Tuning a nanobody against a bacterial peptidase

The starting design is a nanobody of 125 residues with no reliably defined position on its target, a peptidase from Gammaproteobacteria (the sequence may cover just one domain). Every structure and effect on binding here is a computed estimate, and none has been measured.

Target sequence: MRIRHKALRRFWMSDGSVRTGLDAAMLPRIRLVLTVLSQSDGPEGMRGNPGWGLHRLKGDLAEFWSVRITGNWRIVFRFENGEAIDVNLVDYH

Starting nanobody: QVQLQESGGGLVQPGGSLRLSCAASGLTSRNFIMGWFRQAPGKEREFVAMIWWSDGETDYADSVKGRFTISRDNGKNTVYLQMDSLKPEDTAVYYCAAGPSYYDSSGRFRSKVSWGQGTQVTVSS

Predicted structure:
Amino acid sequence: MRIRHKALRRFWMSDGSVRTGLDAAMLPRIRLVLTVLSQSDGPEGMRGNPGWGLHRLKGDLAEFWSVRITGNWRIVFRFENGEAIDVNLVDYH
Amino acid sequence: QVQLQESGGGLVQPGGSLRLSCAASGLTSRNFIMGWFRQAPGKEREFVAMIWWSDGETDYADSVKGRFTISRDNGKNTVYLQMDSLKPEDTAVYYCAAGPSYYDSSGRFRSKVSWGQGTQVTVSS
């Protein structure tokens, strides 16, 4: 799994002990989503989580998928060679 | 089982240099990250630097950028942290971390971060 977002990456690599730059309210969902994503070899591994709102993005981002964290915040990602890559934390408006 | 062996810590004067090493064994994937974290007494563990094994991409904490350099030896599964222009605030236990990839006994891909035991770096006159 390759995480683009710096704060998210540092959080994951530290087993959650480094939380700088992340809202505490997001951390439980972030940890769960990243755990499932790290165990997945494709978007199918992310299915079966109703509250996550898993969907494919459109246009120039059509390779990307999105899951909901809280409010307007999302984790977006794509798969290449059975690995989650370009994993990012974004604010949808 | 990923195992990490750290070395290179010690006592140095301000403005001095140290080079930390971390040798990894038991890595079974090319999709792993190695990095350094540090913890001073009474403080939270903080990120220092990391490197992606596959392509050599790096990330640094702002507090060490320009003074510390992370590098790798592809042939030995070893990373180095070159620490230059050391300051008293760099005093900490430095931990190597490796992860998050392995295949378990059932052949399933797993993600787990492994930690070294730490090496003390002390910057004092």
């Amino acid at each position: 799994m390759r995480i683009r977002h710096k704060a998210l990456r540092r959080f994951w690599m530290s087993d959650g002990s480094v939380r700088t730059g992340l809202d505490a309210a997001m951390l439980p969902r972030i940890r769960l989503v990243l755990t499932v994503l790290s165990q997945s070899d494709g978007p199918e591994g992310m299915r079966g989580n109703p509250g996550w709102g898993l969907h494919r993005l459109k246009g120039d981002l059509a390779e990307f998928w999105s899951v909901r964290i809280t409010g307007n915040w999302r984790i977006v990602f794509r798969f290449e060679n059975g690995e989650a890559i370009d994993v990012n934390l974004v604010d949808y408006h | 089982q990923v195992q990490l062996q750290e070395s290179g810590g010690g006592l140095v004067q301000p403005g001095g240099s140290l080079r930390l090493s971390c040798a990894a064994s038991g890595l079974t994937s090319r999709n792993f990250i190695m990095g350094w974290f540090r913890q001073a007494p009474g403080k939270e563990r903080e990120f220092v630097a990391m490197i992606w094994w596959s392509d050599g991409e790096t990330d640094y904490a702002d507090s060490v950028k320009g003074r510390f350099t992370i590098s790798r030896d592809n042939g030995k599964n070893t990373v180095y942290l070159q620490m230059d222009s050391l300051k008293p605030e760099d005093t900490a236990v430095y931990y190597c971390a490796a992860g998050p990839s392995y295949y378990d006994s059932s052949g399933r891909f797993r993600s787990k971060v492994s930690w070294g035991q730490g090496t003390q770096v002390t910057v004092s006159s």

Residues are numbered sequentially along each chain, with no antibody numbering scheme.

1. Ser111 lies in the binder's CDR3 loop, with no assignable contacts. What is the expected affinity change for the S111W mutant? Prediction: a decrease. The bulky tryptophan leaves the binder's position just as uncertain, so no contact explains the loss. The starting design remains the baseline, the design to beat.

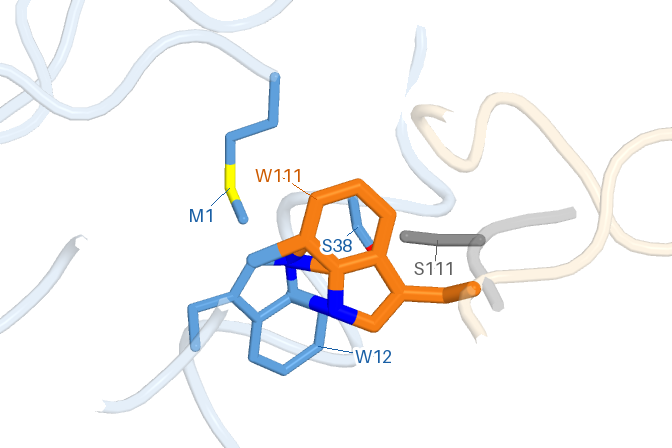
S111W near target Met1, Trp12 and Ser38, with the old side chain gray, the new one orange and target residues blue. These views use one predicted model apiece and draw its polar contacts as dashes; the text follows the consensus of the predictions, so the two can differ.

2. The binder's Trp52, in CDR2, likewise has no dependable partner. Would W52E compromise the binder's hold on the target? Prediction: yes, it probably would. With neither version placed reliably, the cost of trading an aromatic ring for an acid goes unexplained, and the change is dropped.

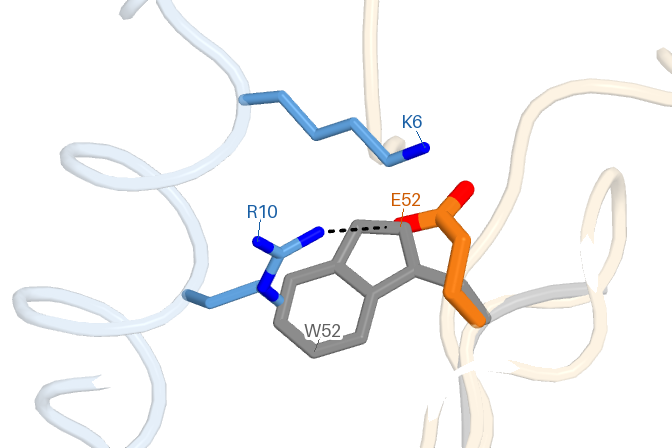
W52E with target Lys6 and Arg10, the old binder laid onto the new pose.

3. Gly35 in CDR1 and Ala98 in CDR3 are small binder residues whose contacts are unknown. What do G35R and A98G together do to affinity? Prediction: they lower it. The mutant finds no settled position, and the two effects cannot be separated. Neither change is kept.

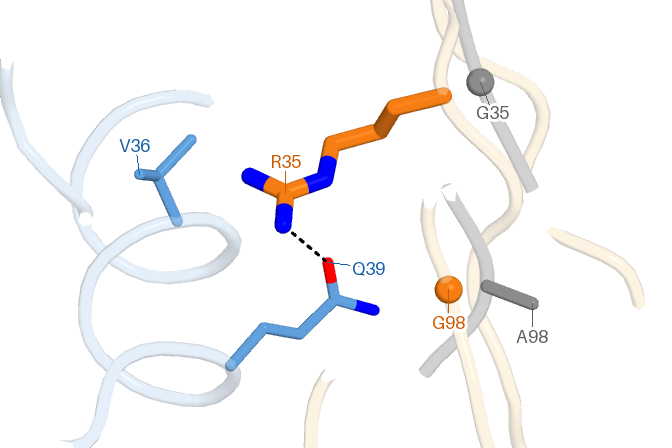
G35R and A98G with target Val36 and Gln39, the old binder laid onto the new pose.

4. Phe109 is an aromatic residue in CDR3, again without a trustworthy contact. Does F109R leave affinity where it is? Prediction: no, affinity increases. The binder now has a defined pose, with Arg109 hydrogen bonding to the backbone of target loop residues Ser40 and Gly82. Arginine's long reach and hydrogen bond donors probably suit exposed backbone carbonyls, for which phenylalanine has no donor. F109R joins the baseline.

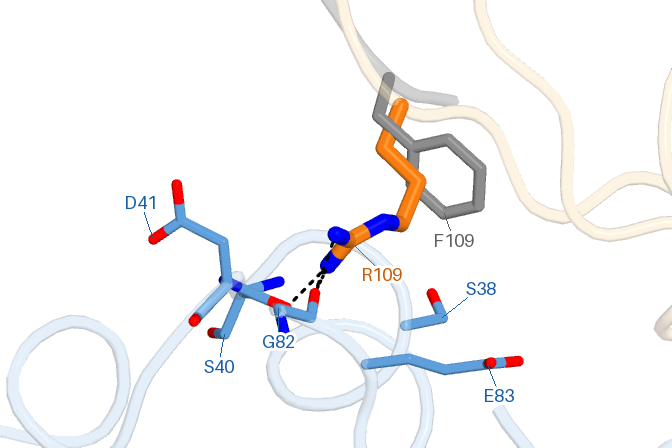
F109R among target Ser38, Ser40, Asp41, Gly82 and Glu83.

5. Lys112 in CDR3 makes no lasting contact with the target. Does K112G leave binding unchanged? Prediction: yes, essentially. Glycine finds no partner either, which fits a side chain contributing little, although binder Trp115 loses a hydrogen bond to target Asp15. The baseline keeps Lys112.

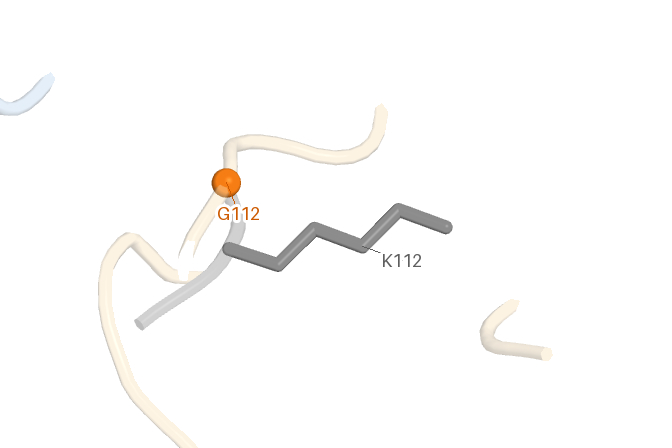
K112G, with no target residue close enough to draw.

6. Gly99 in CDR3 just grazes Met13, on a target helix. How is affinity expected to shift with G99A? Prediction: hardly at all. Ala99 makes no consistent contact, and the bond from binder Trp115 to target Asp15 again disappears at little apparent cost. The baseline stands.

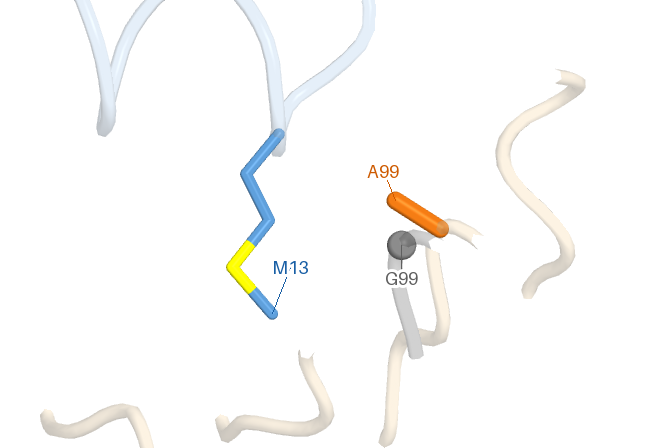
G99A beside target Met13.

7. Ile33 in CDR1 rests against target Met13. Would I33G loosen the binder's hold? Prediction: unlikely; the hold probably tightens. Gly33 only brushes Met13, and packing is also lost between binder Met50 and target Met13, and between binder Trp52 and target Arg9. These losses do not explain a gain, though removing the branched side chain may relieve crowding. I33G is carried forward.

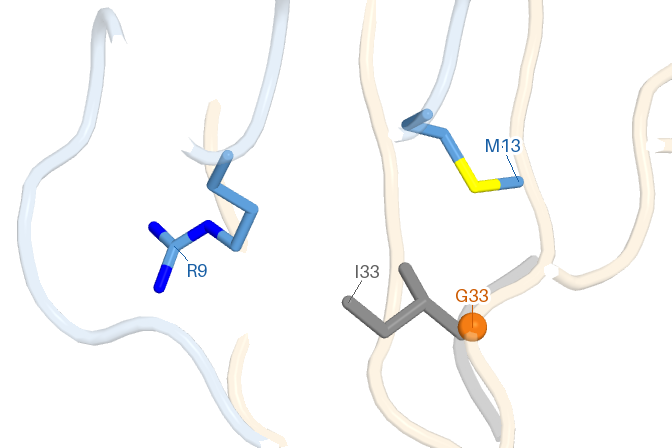
I33G near target Arg9 and Met13.

8. Binder Trp52 now lies against target Arg2, while binder Gly99 skims target Met13. What do W52E and G99A together do to affinity? Prediction: they raise it. Glu52 forms a salt bridge with target Arg9, and Ala99 lightly touches target Trp12. Binder Asn31 gains a backbone-to-backbone hydrogen bond with target Met1, plus packing and a hydrogen bond with Arg2. Binder Asp55 and Glu57 lose their salt bridges to Arg2, while binder Lys65 no longer sits near the like charge of target Lys6. An acid plausibly suits this basic helix, but neither change helps alone on earlier baselines, so neither gets sole credit. Both enter the baseline.

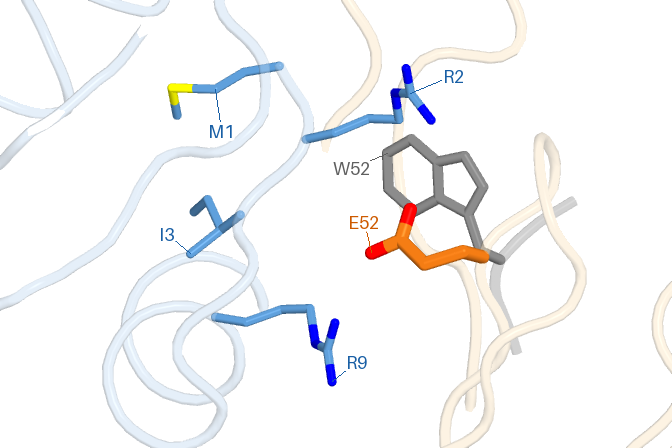
W52E with target Met1, Arg2, Ile3 and Arg9.

9. Binder Arg109 leans on target Gln39 and Glu83 and hydrogen bonds to the backbone of Ser40 and Gly82. Does R109V leave affinity intact? Prediction: no, affinity drops. Valine only grazes target residues Ser38 through Asp41, and Gly82. Binder Ser101 and Ser111 gain hydrogen bonds to target backbone, but binder Asn31 and Ser54 lose contacts with target Arg2. A short, nonpolar side chain presumably cannot replace arginine's bonds, and Arg109 stays.

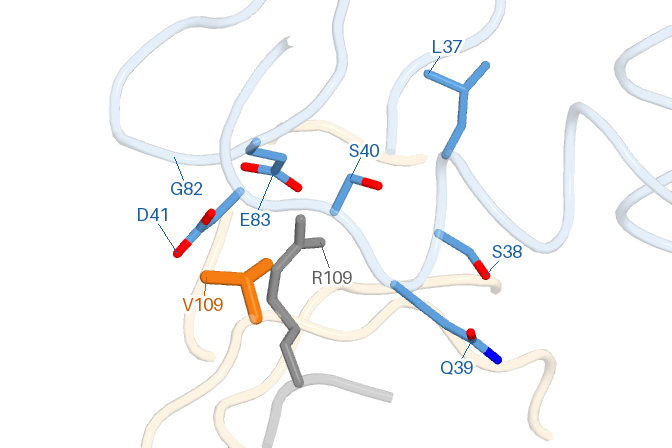
R109V with target Leu37 through Asp41, Gly82 and Glu83.

10. Tyrosine offers a ring and a hydroxyl where binder Arg109 bonds to the target backbone. Does R109Y leave binding unchanged? Prediction: no, binding goes down. Tyr109 packs against target Ser38, Ser40, Asp41 and Glu83 without making those bonds. Binder Ser101 and Ser111 again gain hydrogen bonds, while Asn31 and Ser54 lose contacts. Packing alone seems insufficient here, and the baseline is retained.

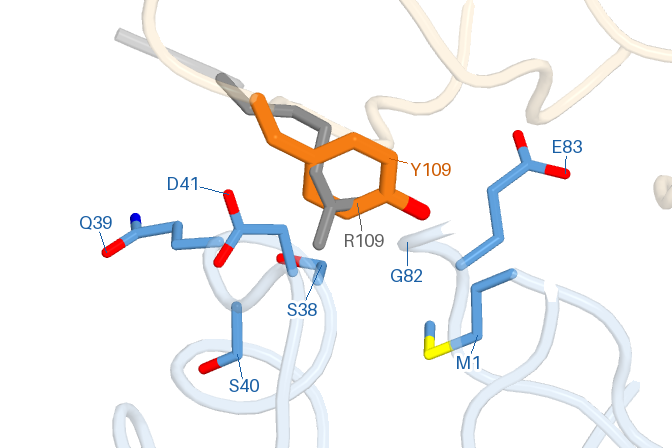
R109Y with target Met1, Ser38 through Asp41, Gly82 and Glu83.

11. Met34 in CDR1 has slight contact with target Met13, as does Ser111 in CDR3 with target Trp12 and Ser38. What affinity change is expected for M34R with S111G? Prediction: a large decrease. The binder can no longer be placed reliably. Position 34 usually faces a nanobody's core, where a charge could be disruptive, and glycine could loosen CDR3, but either or both may be responsible. Both are discarded.

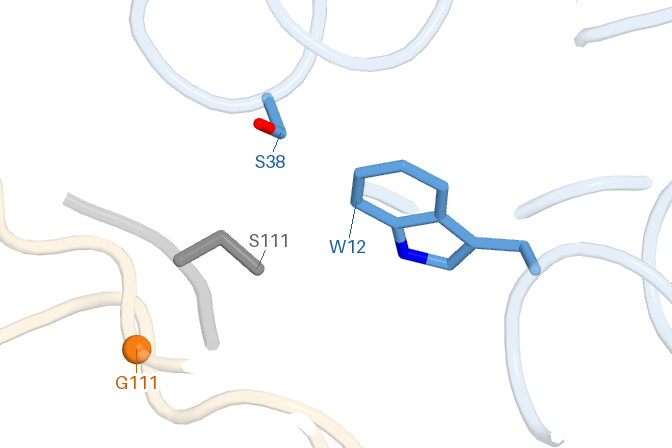
S111G near target Trp12 and Ser38.

12. Pro100 in CDR3 has no persistent target contact. Would P100Y compromise the hold? Prediction: unlikely; it probably strengthens it. Tyr100 has no steady partner either, but binder Arg109 gains a hydrogen bond to the backbone of target Asn81 and packs against Gly82, and binder Arg110 bonds to the backbone of target Gln39. Binder Asn31 gives up hydrogen bonds to target Met1, Arg2 and Glu83. The benefit looks indirect, perhaps because CDR3 can rearrange without the rigid proline. P100Y joins the baseline.

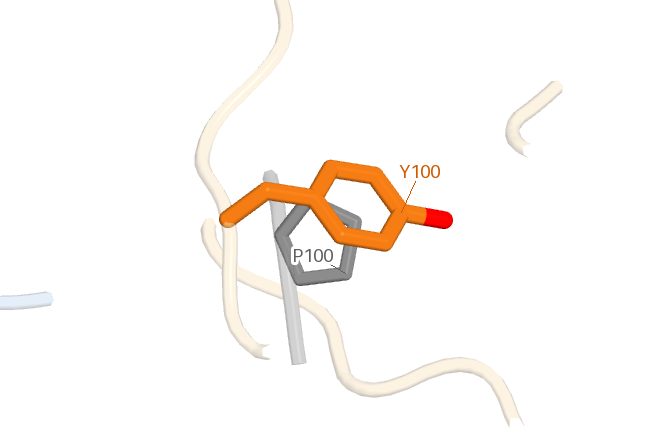
P100Y, with no target residue near enough to show.

13. Asp59 in CDR2 packs against target Lys6 and forms a salt bridge with target Arg10. What does D59S do to affinity? Prediction: it lowers it sharply. Ser59 holds no steady contact, and the backbone of binder Tyr60 loses its hydrogen bond to Arg10. Binder Met50 trades packing with target Met13 for Arg10, and binder Ser54 loses its bond to target Arg2. The carboxylate probably anchors this region to the basic helix. Asp59 stays.

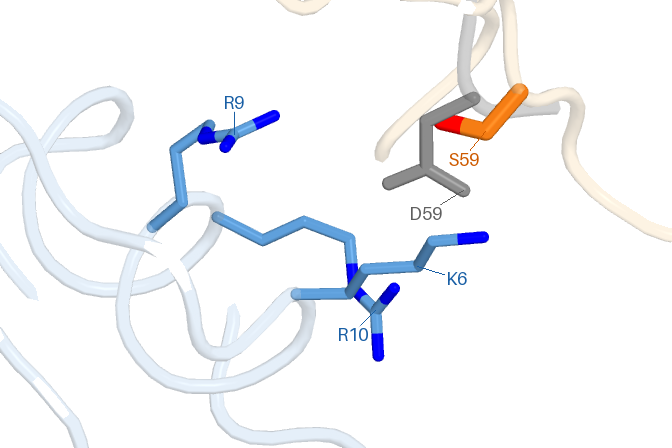
D59S facing target Lys6, Arg9 and Arg10.

14. Binder Arg109 now bonds to the backbone of target Asn81, packs against Gly82 and Glu83, and forms a salt bridge with Glu83. Does R109H leave binding unchanged? Prediction: yes, more or less. His109 keeps that packing and bonds to the Gly82 backbone, while binder Ser101 gains hydrogen bonds to target Glu83 and the Met1 backbone. The salt bridge thus appears replaceable, and a bond to this loop's backbone may matter more. The baseline keeps arginine.

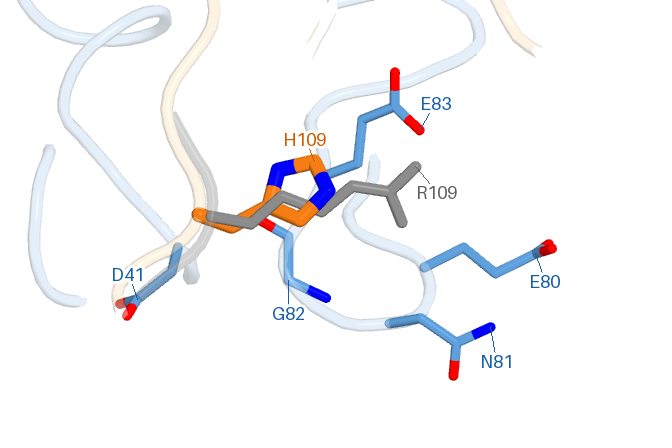
R109H with target Asp41 and Glu80 through Glu83.

15. D59Y puts a large, neutral ring where binder Asp59 meets target Lys6 and Arg10. Does it leave affinity intact? Prediction: no, affinity falls steeply. The mutant has no dependable pose and is set aside. Since small serine and bulky tyrosine both fare badly, the missing negative charge is the likeliest common cause.

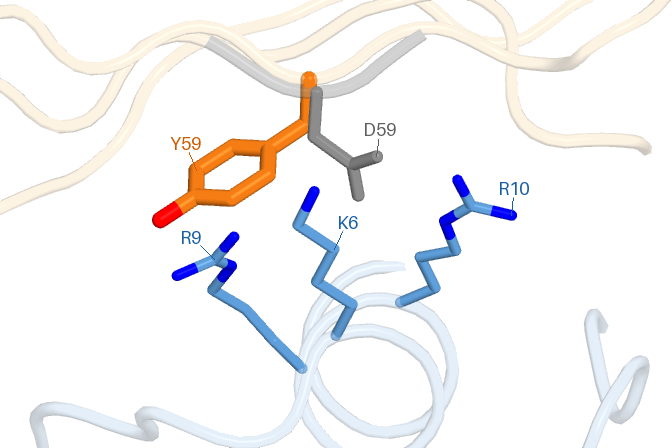
D59Y laid onto the baseline's pose, with target Lys6, Arg9 and Arg10.

16. Binder Glu52 packs against target Arg9 and pairs with its charge. Does E52K leave binding unchanged? Prediction: no, binding weakens. Lys52 still lies against Arg9, now positive beside positive. Binder Glu57 loses its own salt bridge to Arg9, and binder Ser54 its hydrogen bond to target Arg2. Repulsion probably outweighs new packing between binder Ala99 and target Met13. Glu52 is kept.

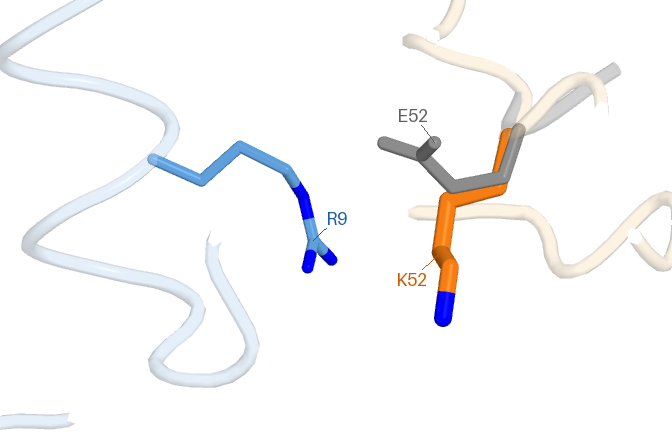
E52K beside target Arg9.

17. E52W restores the original tryptophan in place of the binder glutamate paired with target Arg9. Would it compromise the hold? Prediction: unlikely; the hold probably stays about the same. Trp52 packs against target Arg2, binder Asp55 and Glu57 form salt bridges with Arg2, and Glu57 also pairs with target Arg4, while binder Ser54 loses its bond to Arg2. This alternative network apparently compensates, so an acid at 52 seems optional. The baseline is unchanged.

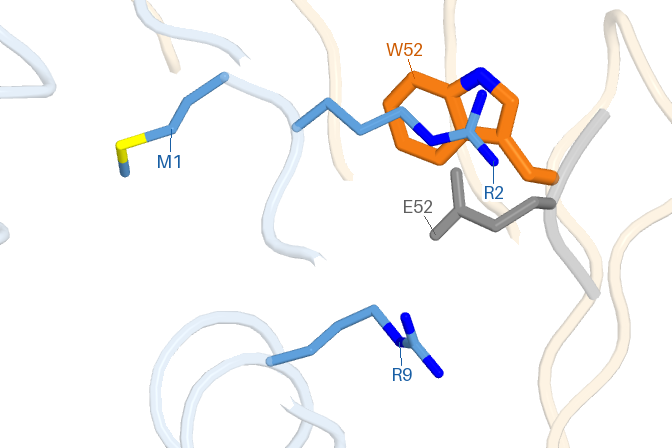
E52W with target Met1, Arg2 and Arg9.

The best design overall is mutant 12, carrying I33G, W52E, G99A, P100Y and F109R. It is predicted to bind far better than the starting design, with a confidently modelled interface.

Final nanobody: QVQLQESGGGLVQPGGSLRLSCAASGLTSRNFGMGWFRQAPGKEREFVAMIEWSDGETDYADSVKGRFTISRDNGKNTVYLQMDSLKPEDTAVYYCAAAYSYYDSSGRRRSKVSWGQGTQVTVSS

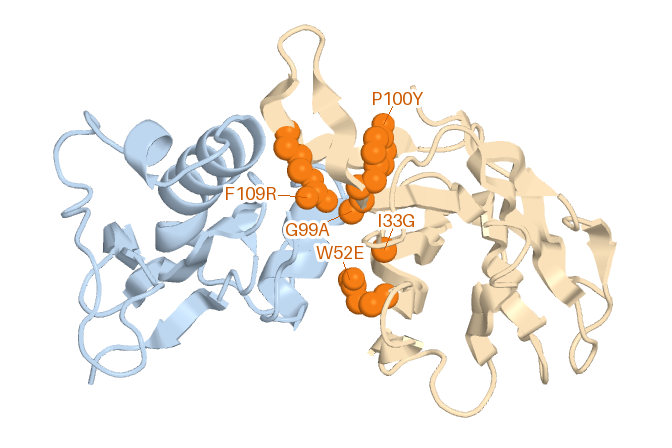
The whole final complex, with the target pale blue, the binder pale orange and the side chains that differ from the start as orange spheres.

What does this target want from a binder? The predictions favor acids facing its basic helix, above all binder Asp59 against target Lys6 and Arg10. Binder Glu52 and Glu57 pair with target Arg9, though tryptophan at 52 does about as well through different contacts. At binder position 109, they favor arginine or histidine, each able to hydrogen bond to the target backbone around Asn81 and Gly82, with binder Arg110 and Ser111 bonding to backbone nearby. Glycine at 33 and tyrosine at 100 are also favored, apparently indirectly. Binder Phe37, Met50, Val113 and Trp115 supply largely hydrophobic cover around target Trp12, Met13 and Ser14, although no mutant tests them.

The predictions argue against losing the acid at binder position 59, putting a positive charge at 52, using valine or tyrosine or returning to phenylalanine at 109, and combining M34R with S111G.